# Mutating a minibinder against a PEGA domain-containing protein

The target is a PEGA domain-containing protein from Pseudomonadota.

Target sequence: MEFVIVSYPARRPVYVDGDLCGYTNEVLQMDAGTHKFTLAPPEDCDPICCEVMVKGTTVLLPMKVAFIKKW

Starting binder: GKSLRMRTVDDFIRFLNEPEVRRAIAREIRRDPDAAERSRDVWRIIIEMNYSERELEELRRRIRESRRGKSPPVRAFMRELIELIREILRELQ

A model of the two together, with the target as the first chain:
């Protein structure tokens, strides 16, 4: 069981492998493995999607997946 | 996957009080005594981005109340969170 935080300057729904998983800036729980992260529209972020191997995380030290606001 | 639901103060306190969460925190800090300090950047994002000033004041109080009876490593992490919130509140002045 792995722990991820998707960082973004605003609260935005986060999709993991196409399923709504939660929101930016909160801890998301998922199985270990490669996951595709996207934010809900609008597509004002960079990257548009991010595929990351999620492994070796703890609740204390979640993995950070960062999205940047382009404008 | 699922969110650990940290939107409200109640959600955050519920998360900190889950036995599985407490055991995971304790295990990590016992393995690495500096883990709580090294986690500060991530936990600052979580705390700063999700709560208003009023909610931060309430969160600090409730974390302080919740640490009673917790194991030493869990109390240490809770203390780090209390200090983070104090720093954030000070910066808002």

Nothing here has been measured: all structures and effects on binding are a model's predictions.

## p.Ile46Gln

The binder's Ile46, in its third helix, rests against Ile5 on a target strand. Can a polar glutamine take its place?

Prediction: The mutation is very harmful, leaving no reliable binding pose. An amide probably makes a poor partner for the hydrophobic Ile5. The starting design remains the current lead.

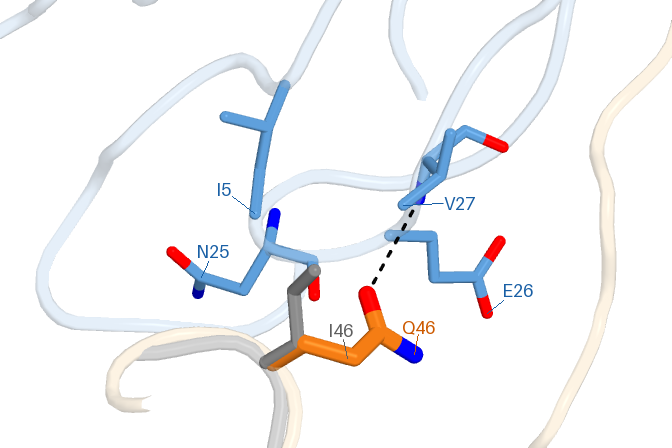
Binder mutation p.Ile46Gln near target Ile5 and Val27, with the old side chain gray, the new one orange and target residues blue. Each close-up shows one of several predicted models, with close polar atoms joined by dashes; the description keeps to bonds found in a majority of the models.

## p.Arg5Gln + p.Arg7Asp + p.Phe15Tyr + p.Arg38Leu

Binder Arg5 has no steady partner, Arg7 lies against the target's like-charged Arg11, Phe15 contacts target Val59, and Arg38 grazes target Leu61. What happens when all four change?

Prediction: The set does great harm, and the model cannot place the binder with confidence. Aspartate could in principle attract target Arg11, but any such benefit fails to rescue this combination.

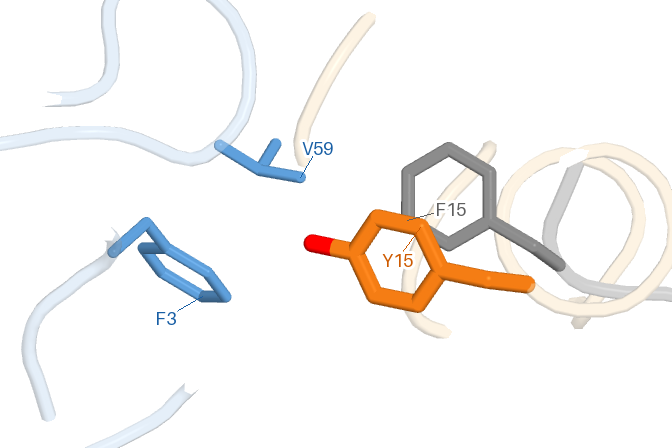
p.Phe15Tyr near target Phe3 and Val59, overlaid on the earlier pose.

## p.Phe77Leu

From the binder's fifth helix, Phe77 reaches Leu60 in a target loop. Will a smaller hydrophobic residue do?

Prediction: Leucine is harmful here, and the pose becomes uncertain. It may lack the reach or broad face that the ring offers target Leu60.

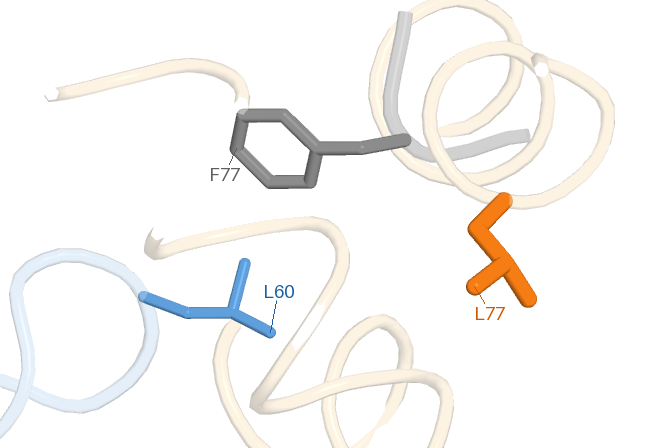
p.Phe77Leu beside target Leu60, overlaid on the earlier pose.

## p.Ser3Gly + p.Glu28Tyr + p.Ala35Ser + p.Arg38Met

Binder Ser3 hydrogen-bonds to the target's Glu26 and, backbone to backbone, to its Cys21. Binder Glu28 leans on target Leu60, while Ala35 and Arg38 skim the same loop. How does this variant fare?

Prediction: It is very harmful, with no dependable pose. Glycine may loosen the binder's N-terminal segment, or tyrosine may crowd the target loop, but the effects cannot be separated.

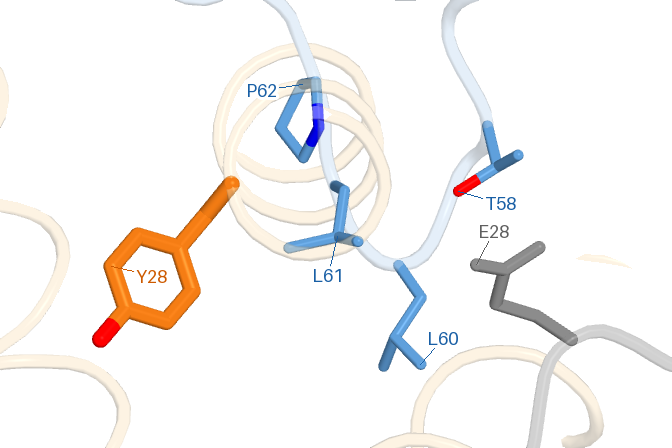
p.Glu28Tyr near target Leu60 and Leu61, overlaid on the earlier pose.

## p.Ile29Phe

Ile29, in the binder's second helix, also contacts target Leu60. Is there room for a ring?

Prediction: The swap is harmless, leaving the design about level. Phenylalanine keeps the Leu60 contact, suggesting that either hydrophobic shape serves. With no clear gain, the current lead keeps Ile29.

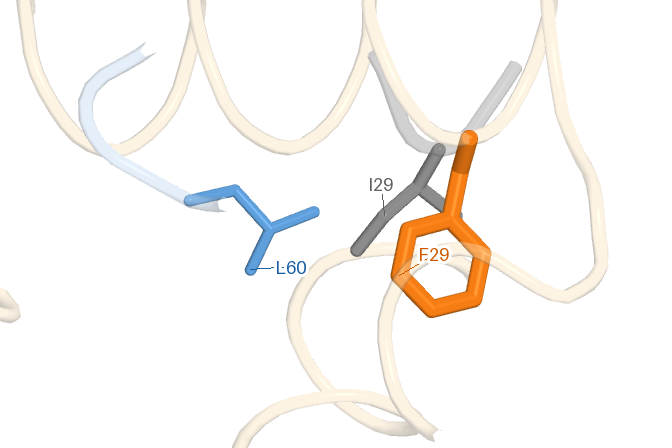
p.Ile29Phe beside target Leu60.

## p.Ser3Asn + p.Leu4Ala + p.Phe15Leu + p.Ile25Gln

Next to the hydrogen-bonding Ser3, binder Leu4 nestles against target Phe3, Val27 and Gln29 and shares a backbone hydrogen bond with Val27. Binder Phe15 contacts target Val59, which Ile25 only brushes. What do these replacements do?

Prediction: Together they are harmful. The pose shifts, binder Asn3 and Ala4 keep only glancing contacts, and Lys2 loses its backbone bond to target Gln29. Binder Arg7 and Glu28 also lose their packing.

Binder Leu15 still meets target Val59, Gln25 reaches target Leu60, and Ser39 gains a hydrogen bond to that leucine's backbone. These apparently cannot offset the loosened N-terminal segment.

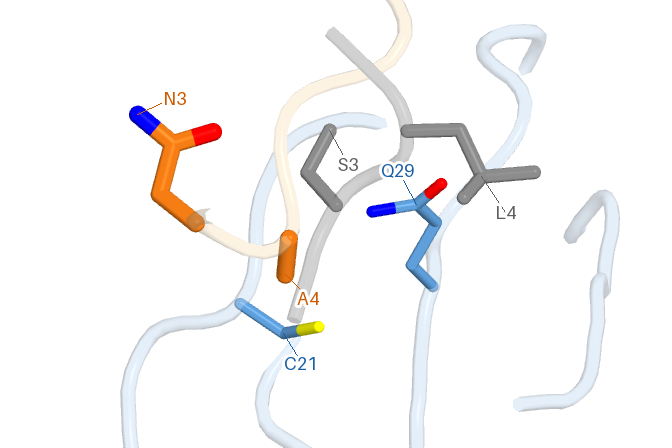
p.Leu4Ala and p.Ser3Asn near target Cys21 and Gln29, with the old binder overlaid on the new pose.

## p.Trp43Val

The binder's Trp43 touches target Val27 and hydrogen-bonds to the backbone of target Leu60. Can valine stand in?

Prediction: The change is very harmful, and no trustworthy pose emerges. Valine is hydrophobic but much shorter and has no side-chain hydrogen-bond donor, so it probably fills neither role.

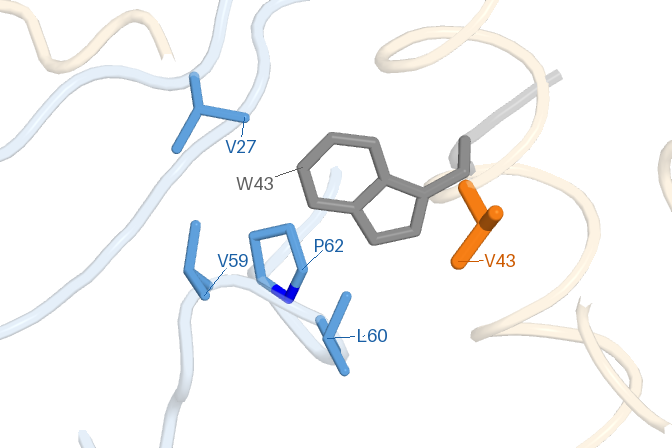
p.Trp43Val among target Val27, Val59, Leu60 and Pro62.

## p.Lys2Gln + p.Arg7Ala + p.Ala24Ile + p.Met49Ile

Binder Lys2 pairs its backbone with target Gln29, and Arg7 meets target Arg11. Binder Ala24 grazes target Val59, while Met49 lies against target Pro9 and Asn25. How is this set received?

Prediction: The variant is very harmful and cannot be docked convincingly. Removing the like charge at binder position 7 does not save it, and no single mutation can be blamed.

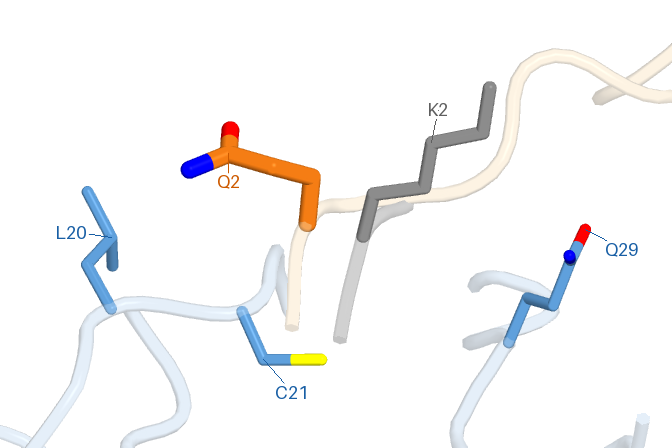
p.Lys2Gln near target Leu20, Cys21 and Gln29.

## p.Lys2Asp + p.Arg7Lys + p.Ala24Gly + p.Val42Ala

Binder Lys2, Arg7 and Ala24, facing target Gln29, Arg11 and Val59 respectively, change again. They are joined by Val42, which sits against target Ile5 and Pro62. What is the effect?

Prediction: The harm is large, and the binder's placement is unresolved. Alanine may leave a gap at binder position 42, and glycine may weaken the second helix, though neither is tested alone.

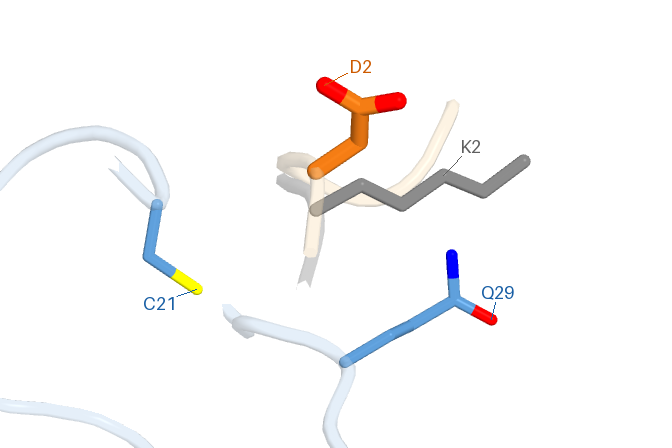
p.Lys2Asp near target Cys21 and Gln29.

## p.Gly1Arg + p.Phe15Leu + p.Ala24Phe + p.Phe77Ser

Binder Gly1 lightly touches target Cys21 and Gln29. Binder Phe15 and, faintly, Ala24 meet target Val59, while Phe77 meets target Leu60. Can the aromatic rings be redistributed this way?

Prediction: This combination is very harmful, yielding no credible pose. Losing binder Phe77 is a plausible contributor, since even leucine there hurts on its own.

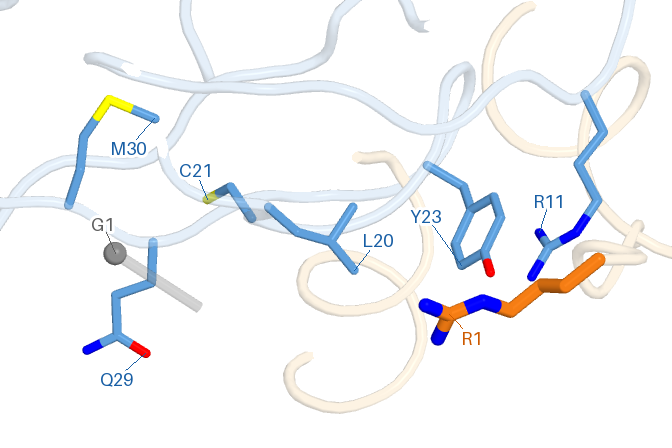
p.Gly1Arg near target Cys21 and Gln29, overlaid on the earlier pose.

## p.Lys2Arg + p.Phe15Arg + p.Ala35Met + p.Phe77Ala

Binder Lys2 bonds to the backbone of target Gln29, while Phe15, Phe77 and, marginally, Ala35 meet the target's loop from Val59 to Leu61. What follows from replacing them?

Prediction: A very harmful result, again without a settled pose. Putting a charge beside target Val59 and removing a ring from target Leu60 likely undermines the loop's hydrophobic cover.

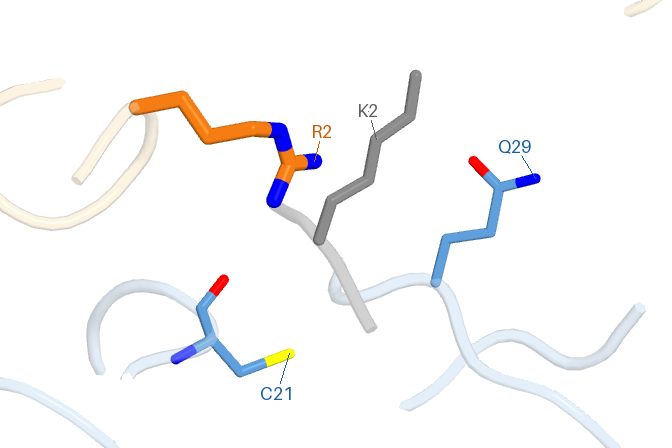
p.Lys2Arg near target Cys21 and Gln29, overlaid on the earlier pose.

## p.Arg5Lys + p.Met6Arg + p.Glu28Asp + p.Arg38Ile

Binder Arg5 lacks a steady contact, and Met6 lies across target Glu26 and Val27. Binder Glu28 meets target Leu60, and Arg38 brushes target Leu61. How do these four play out?

Prediction: They prove very harmful, and the model finds no firm arrangement. Arginine may suit target Val27 less than methionine does, and aspartate may fall short of target Leu60, but both explanations are tentative.

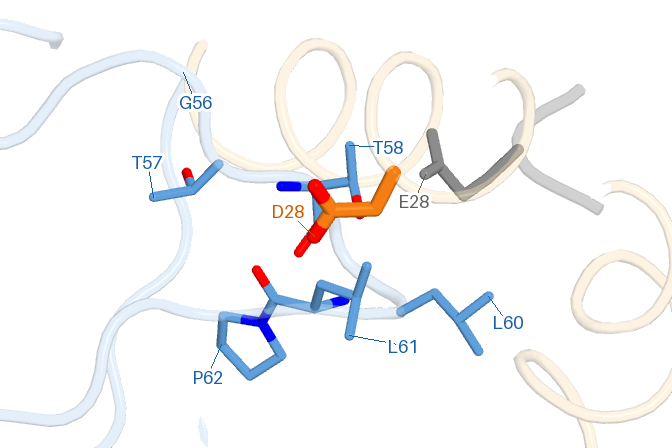
p.Glu28Asp near target Thr58, Leu60 and Leu61, overlaid on the earlier pose.

## p.Met49Asn

At the end of the binder's third helix, Met49 contacts target Pro9 and Asn25. What does a shorter, polar side chain do?

Prediction: It is very helpful, and this variant becomes the current lead. Binder Asn49 keeps the contact with target Asn25 and gives up Pro9. A compact amide may suit this partly polar spot better, although the contacts alone do not explain so large a gain.

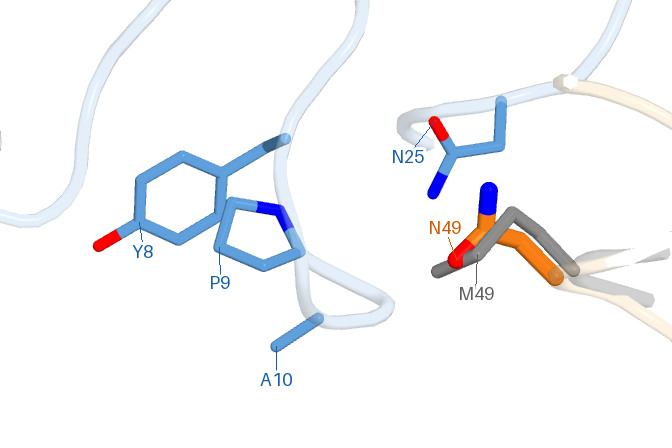
p.Met49Asn near target Pro9 and Asn25.

## p.Glu28Leu + p.Arg38Lys + p.Ser39Gly + p.Trp43Gln

In the current lead, binder Glu28, Arg38 and Ser39 together cover target Leu60 and Leu61, and Trp43 hydrogen-bonds to the Leu60 backbone. Can this patch be rebuilt?

Prediction: The variant is very harmful, and its pose is in doubt. Glutamine can donate a hydrogen bond but lacks tryptophan's rigid bulk, a possible cause given the earlier valine result. Glycine could also destabilize the helix.

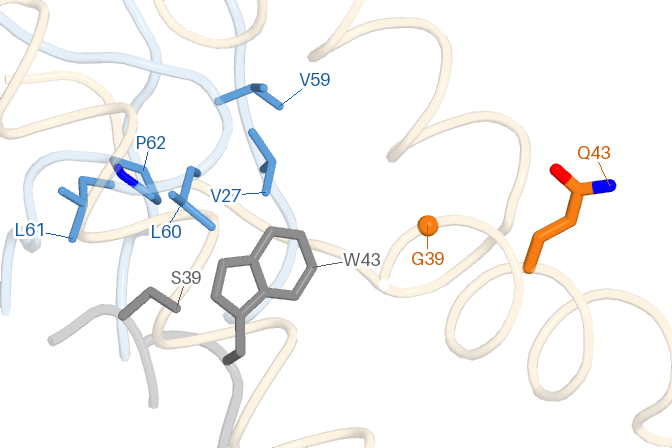
p.Trp43Gln and p.Ser39Gly near target Val27, Leu60 and Leu61, overlaid on the earlier pose.

## p.Gly1Asn + p.Leu4Ile + p.Ile46Val + p.Glu87Arg

Binder Gly1 skims target Leu20, Cys21 and Gln29. Binder Leu4 contacts target Phe3, Val27 and Gln29, Ile46 meets target Ile5, and Glu87 has no steady partner. Where does this set leave the design?

Prediction: It is helpful, and all four mutations join Asn49 in the current lead. Binder Asn1 settles against target Cys21, Ile4 keeps only the packing and backbone bond with target Val27, and Val46 still meets target Ile5. Binder Arg87 makes no lasting contact.

Elsewhere, the backbone of binder Met6 gains a hydrogen bond to target Glu26, Trp43 regains contact with target Val27, and Ser3 loses both its hydrogen bonds. The N-terminal segment may be better seated, but no one mutation can take the credit.

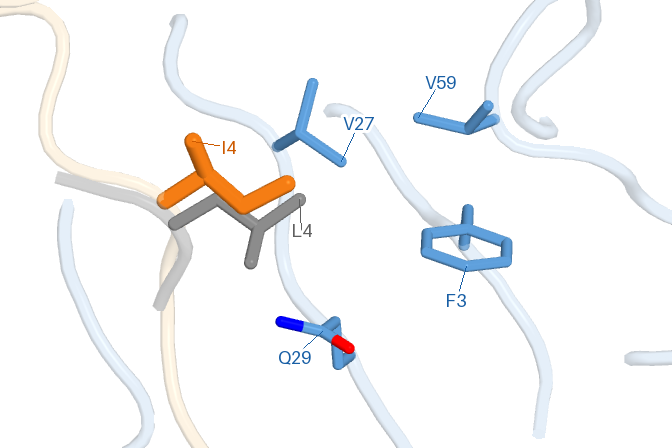
p.Leu4Ile near target Phe3, Val27 and Gln29.

## p.Asn1Asp + p.Ile4Leu + p.Arg7His + p.Val42Glu

Binder Asn1 contacts target Cys21, Ile4 holds target Val27, Arg7 meets target Arg11, and Val42 spans target Ile5 and Pro62. What comes of changing them?

Prediction: The set is very harmful, so the current lead stands. Binder Leu4 and Ser3 recover their original contacts, and His7 hydrogen-bonds to target Arg11. However, binder Asp1 only grazes target Cys21, Glu42 keeps target Pro62 but loses Ile5, Met6 loses its hydrogen bond, and Ser39 lets go of target Leu61. A carboxylate in the hydrophobic patch at Ile5 is a likely, though unisolated, cause.

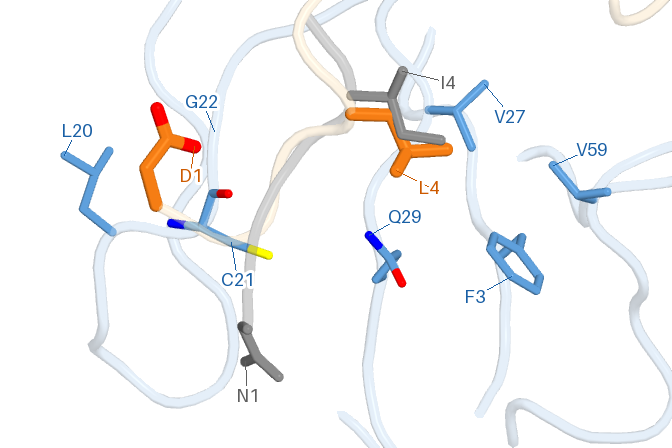
p.Ile4Leu and p.Asn1Asp near target Phe3, Cys21, Val27 and Gln29.

## The resulting design

The best design carries p.Gly1Asn + p.Leu4Ile + p.Ile46Val + p.Met49Asn + p.Glu87Arg. It is predicted to be far better than the start, with a confidently modelled interface.

Final binder: NKSIRMRTVDDFIRFLNEPEVRRAIAREIRRDPDAAERSRDVWRIVIENNYSERELEELRRRIRESRRGKSPPVRAFMRELIELIRRILRELQ

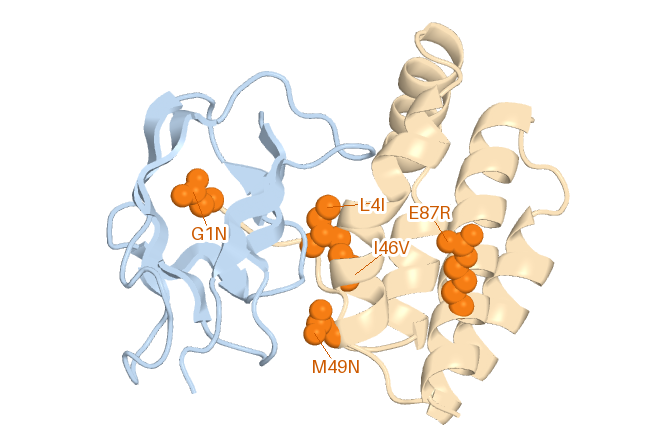
The final complex, with the target pale blue, the binder pale orange and side chains that differ from the start as orange spheres.

## What this target wants from a binder

The predictions favor enclosing the target's hydrophobic loop from Val59 to Pro62. Binder Trp43 bonds to its backbone and Phe77 rests on Leu60, and shrinking either alone is harmful. Binder Phe15, Ile25, Glu28, Arg38 and Ser39 add cover, as does position 29, which accepts isoleucine or phenylalanine.

Over target Ile5, the model prefers branched hydrophobic residues: binder Val42, Ile45 and either valine or isoleucine at 46. Beside target Asn25, it strongly favors asparagine over methionine at binder position 49, with Asn50 bonding to the target backbone.

The favored N-terminal segment runs along target Glu26, Val27 and Gln29, with backbone hydrogen bonds from binder positions 2, 4 and 6 and hydrophobic side chains at 4 and 6.

The predictions argue against glutamine at binder position 46 and, less certainly, against a charge at 42 or alanine at 4. They also caution against designing by contacts alone: the largest predicted gain gives up a contact, and the best design still has binder arginines near target Arg11.